# Designing a minibinder against a protein-tyrosine phosphatase

Target sequence, from a protein-tyrosine phosphatase: MLQLCKITDALLIGNARSACSDELIGREGVTLCVNVSKQQPFPSARVGTLRVPVYDDPNENLYKYFDRCADAVQDEAGRGGRTVVYCKNGRSRSATVCVAYLMKHRSLSLTDAFQEGGTVVQ

Starting minibinder, 94 residues: MSLREASLKLLDEARKKIMKRIAEKAGDDEEVKRKVEFLLNALLFHLALILKKMIGQFKSIDELVEFMRGKLKQDEQIADALIEKYRREKRRRQ

Folding the sequences together gives this model.
């Protein structure tokens, strides 16, 4: 089942298969794709792109990308756009990037992130 | 105490140790402190997701404690390096 899950009005999370459906990307009004993977593709649709080239590995240096990703999501929201953040399965990497955005720009605490993160990953 | 309960307790303990270390190392530099706290909080969230995924692979609480000790050491090193990085960047802007 293809779907993109809403985090905020301007931020969605999904897996690579859903994010690469041009029909779904168009229907949801996505204007920026943040792809948290080394090998997963971007959709063919004409949208902004940002690749975070990390493996699904607990020791990857994901922290190096948190500022850039969080700011890209915020800037896109600020000009009325919508971002999807995705990795292959739409779980750990993409959820962490979404939470980093919420922490930086929406004042989410770590305690609240554990609650929100459970919702996002589920 | 279950492995799940132990992991949540160890994660909270790691959070407290990391935040204390950042406060001690960053001192009165609130800009650097905030930037490093943000990054380490996001890293701790990622660690929580990793633990949830792999909790069934630990054979004992002692094995979990050793894993967490290693991760805490890594995160302390990251925090120290980031504090130095942002202090250098702040000086260059001045």
């Amino acid at each position: 089942m293809l779907q993109l899950c809403k985090i905020t009005d301007a931020l969605l999370i999904g897996n690579a298969r859903s994010a690469c459906s041009d029909e779904l990307i168009g229907r949801e009004g996505v204007t920026l794709c943040v792809n948290v993977s080394k090998q997963q593709p971007f959709p063919s649709a004409r949208v902004g792109t940002l690749r975070v080239p990390v493996y699904d590995d607990p020791n990857e240096n994901l922290y190096k990308y948190f500022d850039r990703c969080a700011d890209a999501v915020q800037d896109e929201a600020g000009r009325g756009g919508r971002t999807v953040v995705y990795c292959k399965n739409g779980r750990s990497r993409s959820a962490t990037v979404c939470v980093a955005y919420l922490m930086k720009h929406r004042s989410l605490s770590l305690t609240d992130a554990f609650q929100e993160g459970g919702t996002v990953v589920q | 105490m279950s492995l799940r309960e132990a992991s949540l307790k160890l994660l909270d303990e790691a959070r407290k140790k990391i935040m204390k270390r950042i406060a001690e190392k960053a001192g009165d530099d609130e800009e650097v402190k905030r930037k490093v706290e943000f990054l380490l909080n996001a890293l701790l969230f990622h660690l929580a997701l990793i633990l949830k995924k792999m909790i069934g692979q630990f054979k004992s609480i002692d094995e979990l404690v050793e894993f967490m000790r290693g991760k805490l050491k890594q995160d302390e090193q990251i925090a120290d390096a980031l504090i130095e990085k942002y202090r250098r960047e702040k000086r260059r802007r001045q």

The site is mostly helical. The target offers a largely nonpolar surface made of Tyr63, Phe66, Val99, Ala100, Met103, Leu110 and Phe114, along with a loop from Pro58 to Leu62 and the charged residues Asp67, Arg91 and Lys104. The binder lays its second helix across this surface, with help from its first and third.

All the structures and binding effects described here are computed, and none is measured. Each design is made from, and compared with, the best one so far, called the template. Replacements always refer to the binder.

1. Problem: What does F38V do on the second helix? Solution: It underperforms in silico. Binder Phe38 rests against target Phe66, Ala100, Met103 and Lys104, while valine reaches only Met103 and Lys104. Binder Leu43 and Phe45 gain contacts, but these apparently cannot make up for the missing ring.

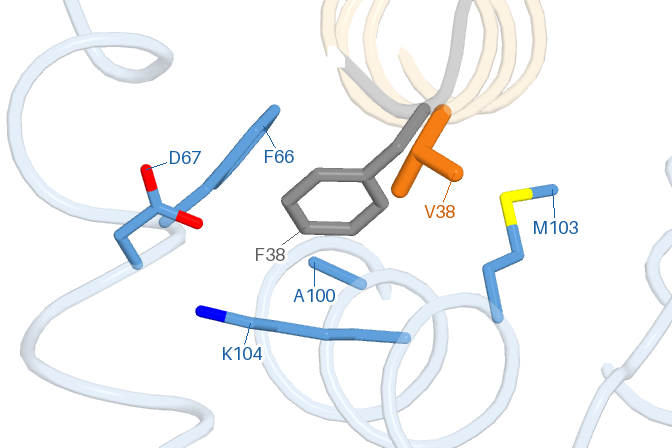
F38V beside target Phe66, Ala100 and Met103, with the old side chain gray, the new one orange and target residues blue. Throughout, dashed lines are the polar contacts of just the one model drawn; the description keeps to bonds found in a majority of the models.

2. Problem: How does leucine fare there, as F38L? Solution: Predicted binding is much weaker, and the binder has no reliable placement. Together with valine, this suggests that the position needs a flat aromatic ring, though it leaves unexplained why leucine does worse.

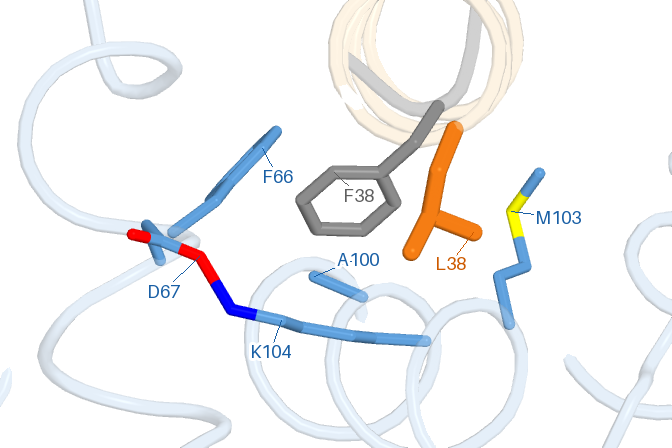
F38L with target Phe66, Ala100, Met103 and Lys104.

3. Problem: What happens with F38G/A48F/K53A/K71R? Solution: The calculation strongly disfavors it and finds no convincing complex. Glycine removes the ring at 38, and alanine cannot make binder Lys53's salt bridge to target Asp56. Either could hurt, but their effects cannot be separated from those of the other replacements.

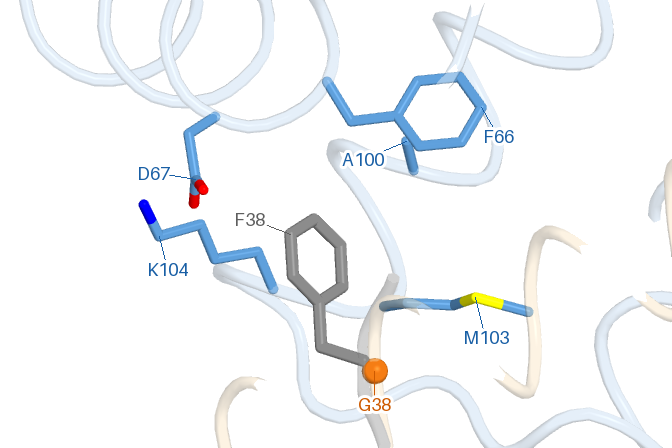
F38G, overlaid on the template's pose, near target Phe66 and Met103.

4. Problem: What does A42V change? Solution: It comes out ahead in the prediction and becomes the template. Like alanine, valine contacts target Phe66 and Ala100, and binder Leu43 now reaches that phenylalanine too. The added methyl groups probably fill this nonpolar spot more snugly.

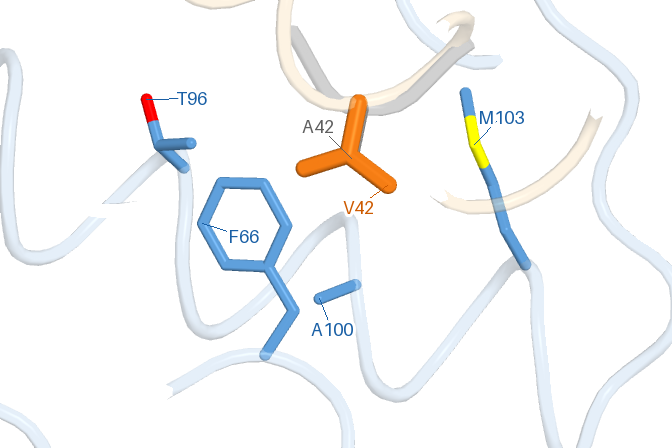
A42V with target Phe66, Thr96, Ala100 and Met103.

5. Problem: How does F45R/I50L/M54L/Q74M compare? Solution: It falls far behind in the prediction, with no dependable pose. Binder Phe45 had nestled among target Thr96, Val99, Ala113 and Phe114, while the other replaced residues lay by target Pro58 and Asn59. Burying a charged arginine is the likeliest problem, although it is not tested alone.

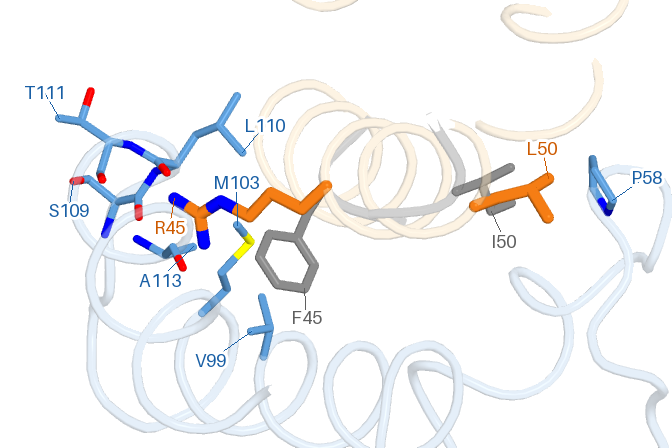
F45R/I50L, overlaid on the template's pose, with target Pro58, Val99 and Ala113.

6. Problem: What comes of F38Y/N41D/H46Q/K53E? Solution: It outperforms the template in silico, and all four replacements carry forward. Binder Tyr38 keeps the ring's packing and adds a hydrogen bond to target Asp67, which also bonds to binder Tyr86. Binder Asp41 still lies against target Met103 and Leu110, while Gln46 retains target Thr96 but gives up Leu62 and Ser92. Reversing the charge at 53 moves its salt bridge from target Asp56 to Arg91. The new polar pairings plausibly help, but no single replacement can claim the gain.

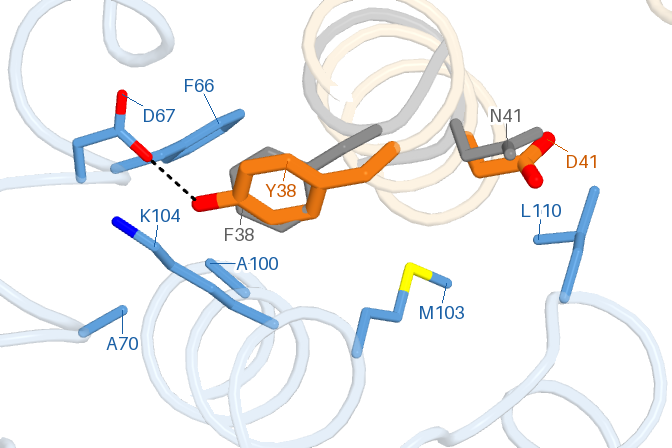
F38Y/N41D with target Asp67, Met103, Lys104 and Leu110.

7. Problem: What is the effect of D12M on the first helix? Solution: Predicted binding is stronger, so Met12 joins the template. Aspartate had no stable partner on the target, whereas methionine brushes target Leu110 and Phe114. A nonpolar side chain may suit this greasy edge, though such light contact is only a partial explanation.

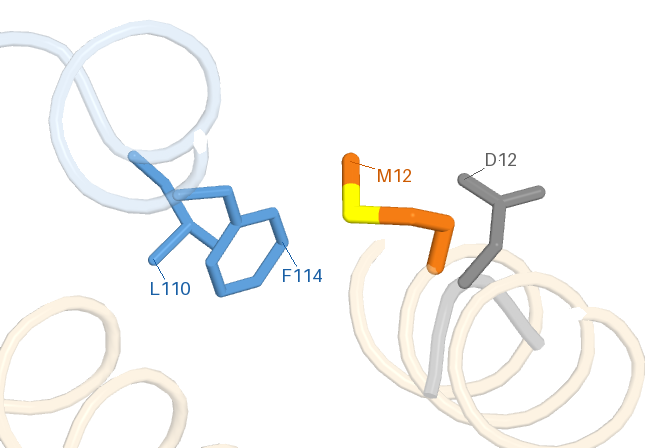
D12M near target Leu110 and Phe114.

8. Problem: How does K35F/K52A perform? Solution: It underperforms badly in silico. Binder Lys35 had formed a salt bridge with target Asp67. Phenylalanine merely leans on that residue, which also loses its hydrogen bond to binder Tyr86. Since binder Lys52 only grazed the target, the lost bridge is the more likely cause.

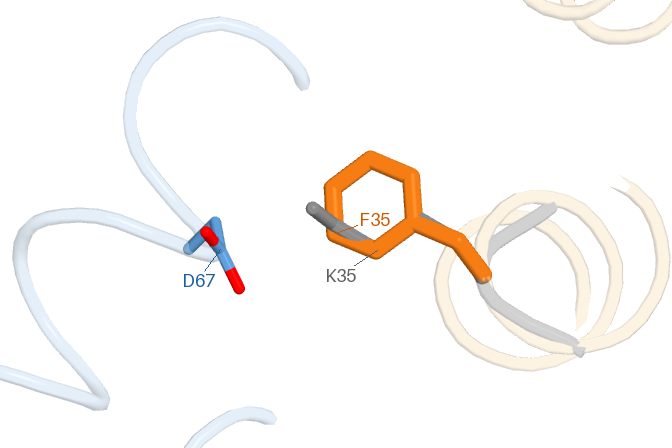
K35F beside target Asp67.

9. Problem: What follows from L8K? Solution: The prediction is essentially unchanged, and the template stays. Binder Leu8 touches target Phe114, while lysine finds no lasting contact. This piece of first-helix packing seems dispensable.

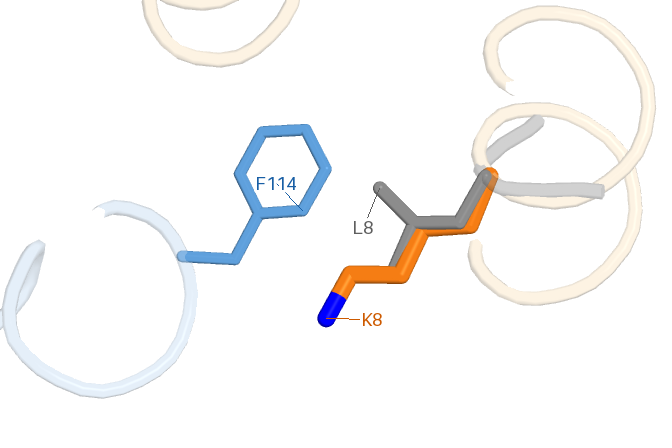
L8K near target Phe114.

10. Problem: What does I50D do beside the target's loop? Solution: It is heavily disfavored by the calculation. Isoleucine sits against target Pro58, but aspartate only skims target Ser92, and the hydrogen bonds from binder Tyr38 and Lys71 to target Asp67 and Asn59 disappear. A short, charged side chain is probably a poor partner for proline's nonpolar ring.

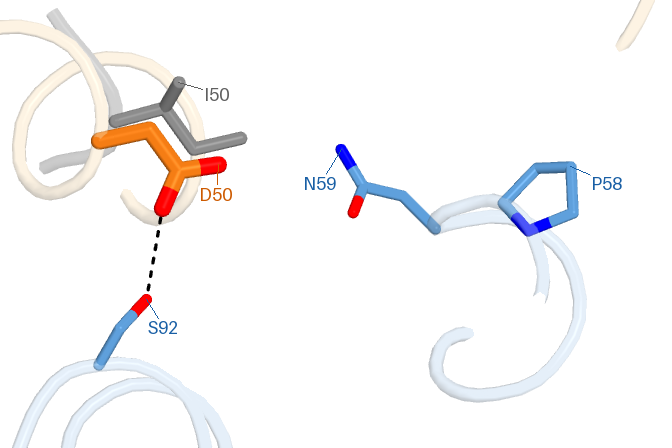
I50D with target Pro58, Asn59 and Ser92.

11. Problem: Where does E53L land? Solution: It comes out far behind in the prediction. Leucine cannot reproduce the salt bridge from binder Glu53 to target Arg91, and binder Tyr38 shifts its hydrogen bond from target Asp67 to the Ala100 backbone. The charge pair appears to help hold this end of the helix in place.

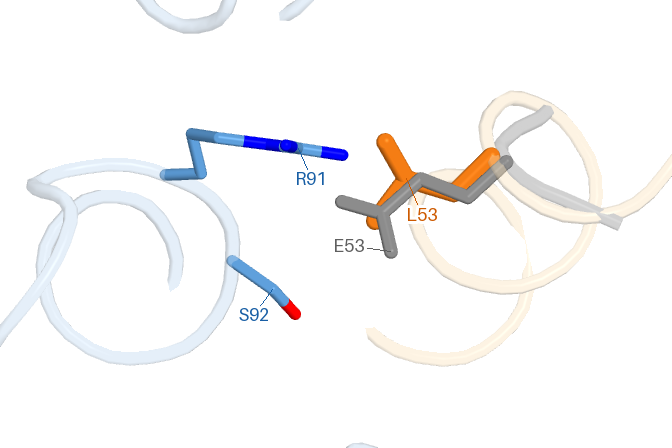
E53L beside target Arg91 and Ser92.

12. Problem: What does L43M/A48H bring? Solution: The calculation favors it, making it the template. Binder Met43 keeps leucine's contacts with target Tyr63 and Phe66 and extends to Asn61. Binder His48 meets target Phe114, as alanine did, and binder Met12 now settles against the same ring. Binder Gln46 gains hydrogen bonds to the target backbone at Glu60 and Leu62, although binder Tyr86 loses its bond to target Asp67. Fuller packing may explain the gain, with either or both replacements responsible.

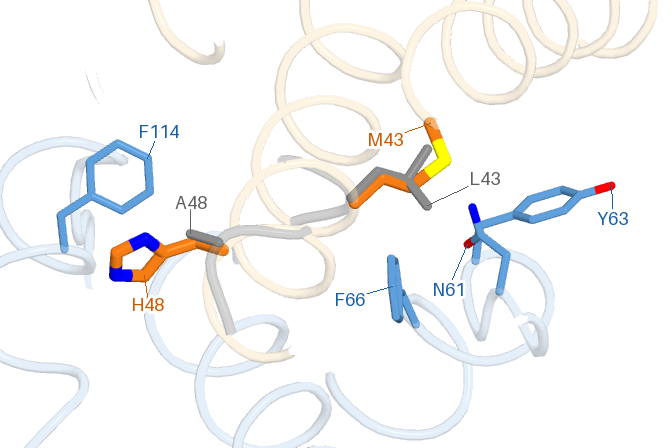
L43M/A48H with target Asn61, Tyr63, Phe66 and Phe114.

13. Problem: How does the binder respond to Q46P? Solution: Predicted binding is far weaker, and no trustworthy pose emerges. Proline cannot supply glutamine's hydrogen bonds to the target backbone. It also tends to kink helices, which is probably costly in the middle of the main binding helix.

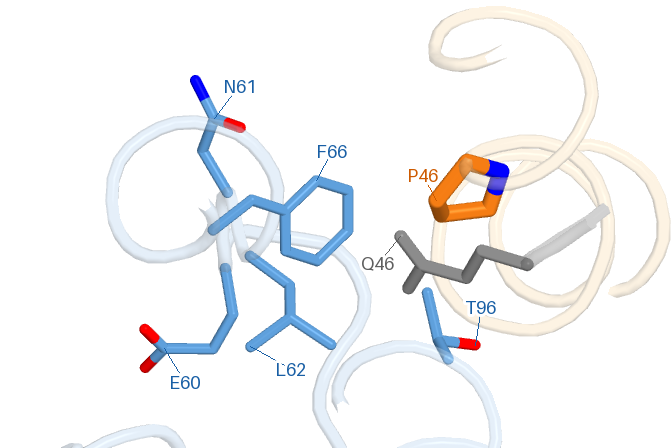
Q46P with target Glu60, Leu62 and Thr96.

14. Problem: What about H48I? Solution: It underperforms in silico. Both side chains touch target Phe114, so the contacts do not explain the difference. Histidine's flat ring may simply fit that aromatic neighbor better than branched isoleucine.

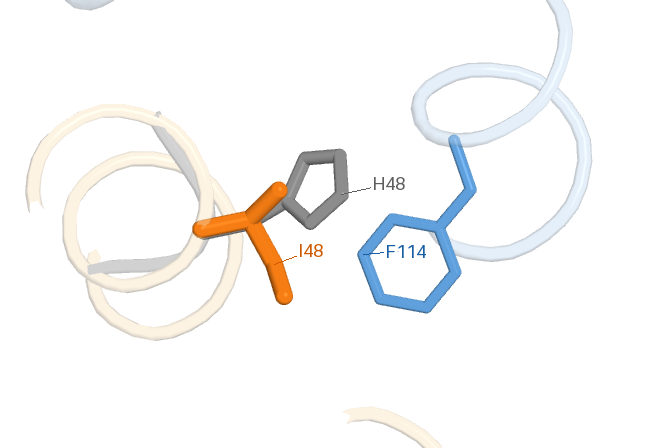
H48I beside target Phe114.

15. Problem: What happens when Q46H restores the starting residue? Solution: It draws level in the prediction, and the template keeps Gln46. Histidine lacks the hydrogen bonds to the target backbone but lies against target Leu62, Ser92 and Thr96. Those bonds therefore look replaceable, which points toward helix distortion as proline's problem.

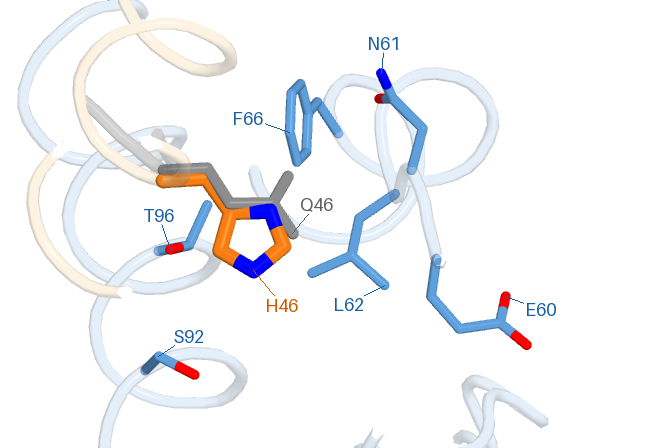
Q46H with target Glu60, Leu62, Ser92 and Thr96.

16. Problem: How does I50M compare? Solution: Predicted binding is about the same, so Ile50 stays. Methionine only grazes target Pro58 and Asn59, while binder Met12 picks up target Leu110. Set beside the aspartate result, this suggests that nonpolar character matters more here than exact shape.

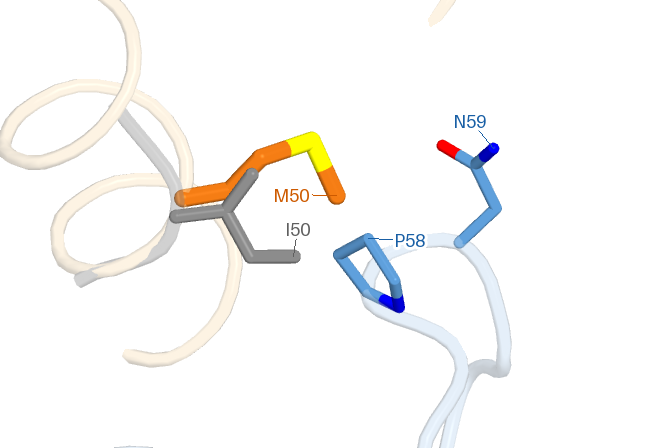
I50M near target Pro58 and Asn59.

17. Problem: What results from K35G/V42Y/M43R/I50V? Solution: It underperforms by a wide margin in silico and cannot be placed with confidence. Tyrosine may be too bulky for binder Val42's space among target Phe66, Ala100 and Met103. Arginine also puts a charge by target Tyr63, and glycine removes the salt bridge to target Asp67, so the blame cannot be assigned.

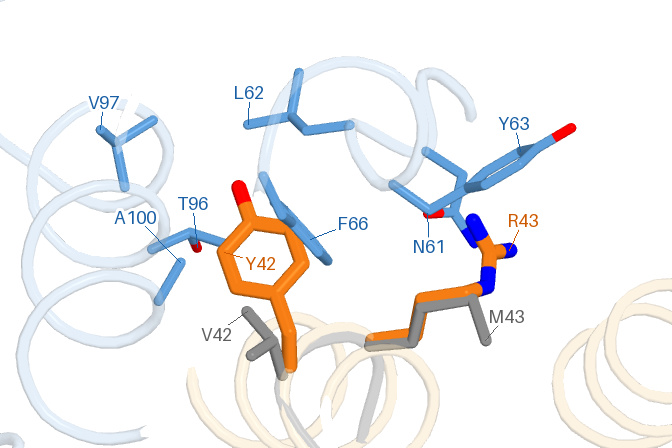
V42Y/M43R, overlaid on the template's pose, with target Tyr63, Phe66 and Ala100.

18. Problem: What does L44H do? Solution: The calculation strongly disfavors it. Binder Leu44 rests on target Leu110, but histidine holds no steady contact. The binder shifts, and its Lys35 and Tyr38 lose their bonds to target Asp67. Leucine's nonpolar contact seems to help seat the whole helix.

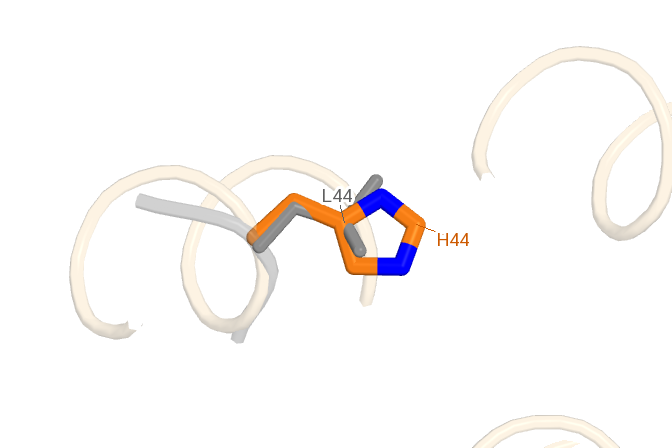
L44H, with the template overlaid on the new pose and no target residue near enough to draw.

19. Problem: How does K71D fare on the third helix? Solution: Predicted binding is much weaker. Binder Lys71 donates a hydrogen bond to target Asn59, while the shorter, negative aspartate finds no stable partner. The distant bonds from binder Lys35 and Tyr38 to target Asp67 also vanish, suggesting that this lysine steadies the wider interface.

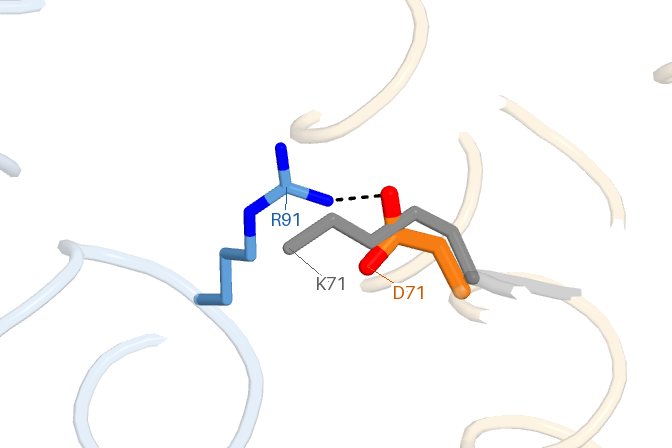
K71D, with the template overlaid on the new pose and target Arg91 shown.

The best design overall is design 12, which carries D12M/F38Y/N41D/A42V/L43M/H46Q/A48H/K53E. It comes out far ahead of the starting binder in the prediction, and its interface is modelled with confidence.

Final sequence: MSLREASLKLLMEARKKIMKRIAEKAGDDEEVKRKVEYLLDVMLFQLHLILKEMIGQFKSIDELVEFMRGKLKQDEQIADALIEKYRREKRRRQ

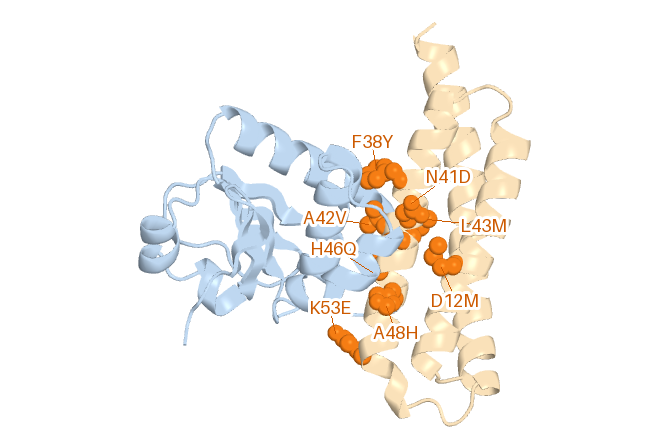
The final complex, with the target pale blue, the binder pale orange and side chains that differ from the start as orange spheres.

Against this target, the predictions favor a binding helix with a closely fitted nonpolar center. That means an aromatic ring at binder position 38, valine at 42 against target Phe66 and Ala100, leucine at 44 on target Leu110, and isoleucine or methionine at 50 by target Pro58. Binder Phe45 also sits in this center, though it is never replaced alone. Around it, the calculation favors binder Met12 and the pair Met43 and His48, and accepts glutamine or histidine at 46.

At the edges, the predictions favor matched polar partners: binder Lys35 and Tyr38 for target Asp67, binder Glu53 for target Arg91, and binder Lys71 for target Asn59. They argue against removing those partners, and against valine or leucine at 38, histidine at 44, proline at 46, isoleucine at 48 and aspartate at 50. Tyrosine at 42 and arginine at 43 or 45 also look risky, although that evidence comes only from combined replacements.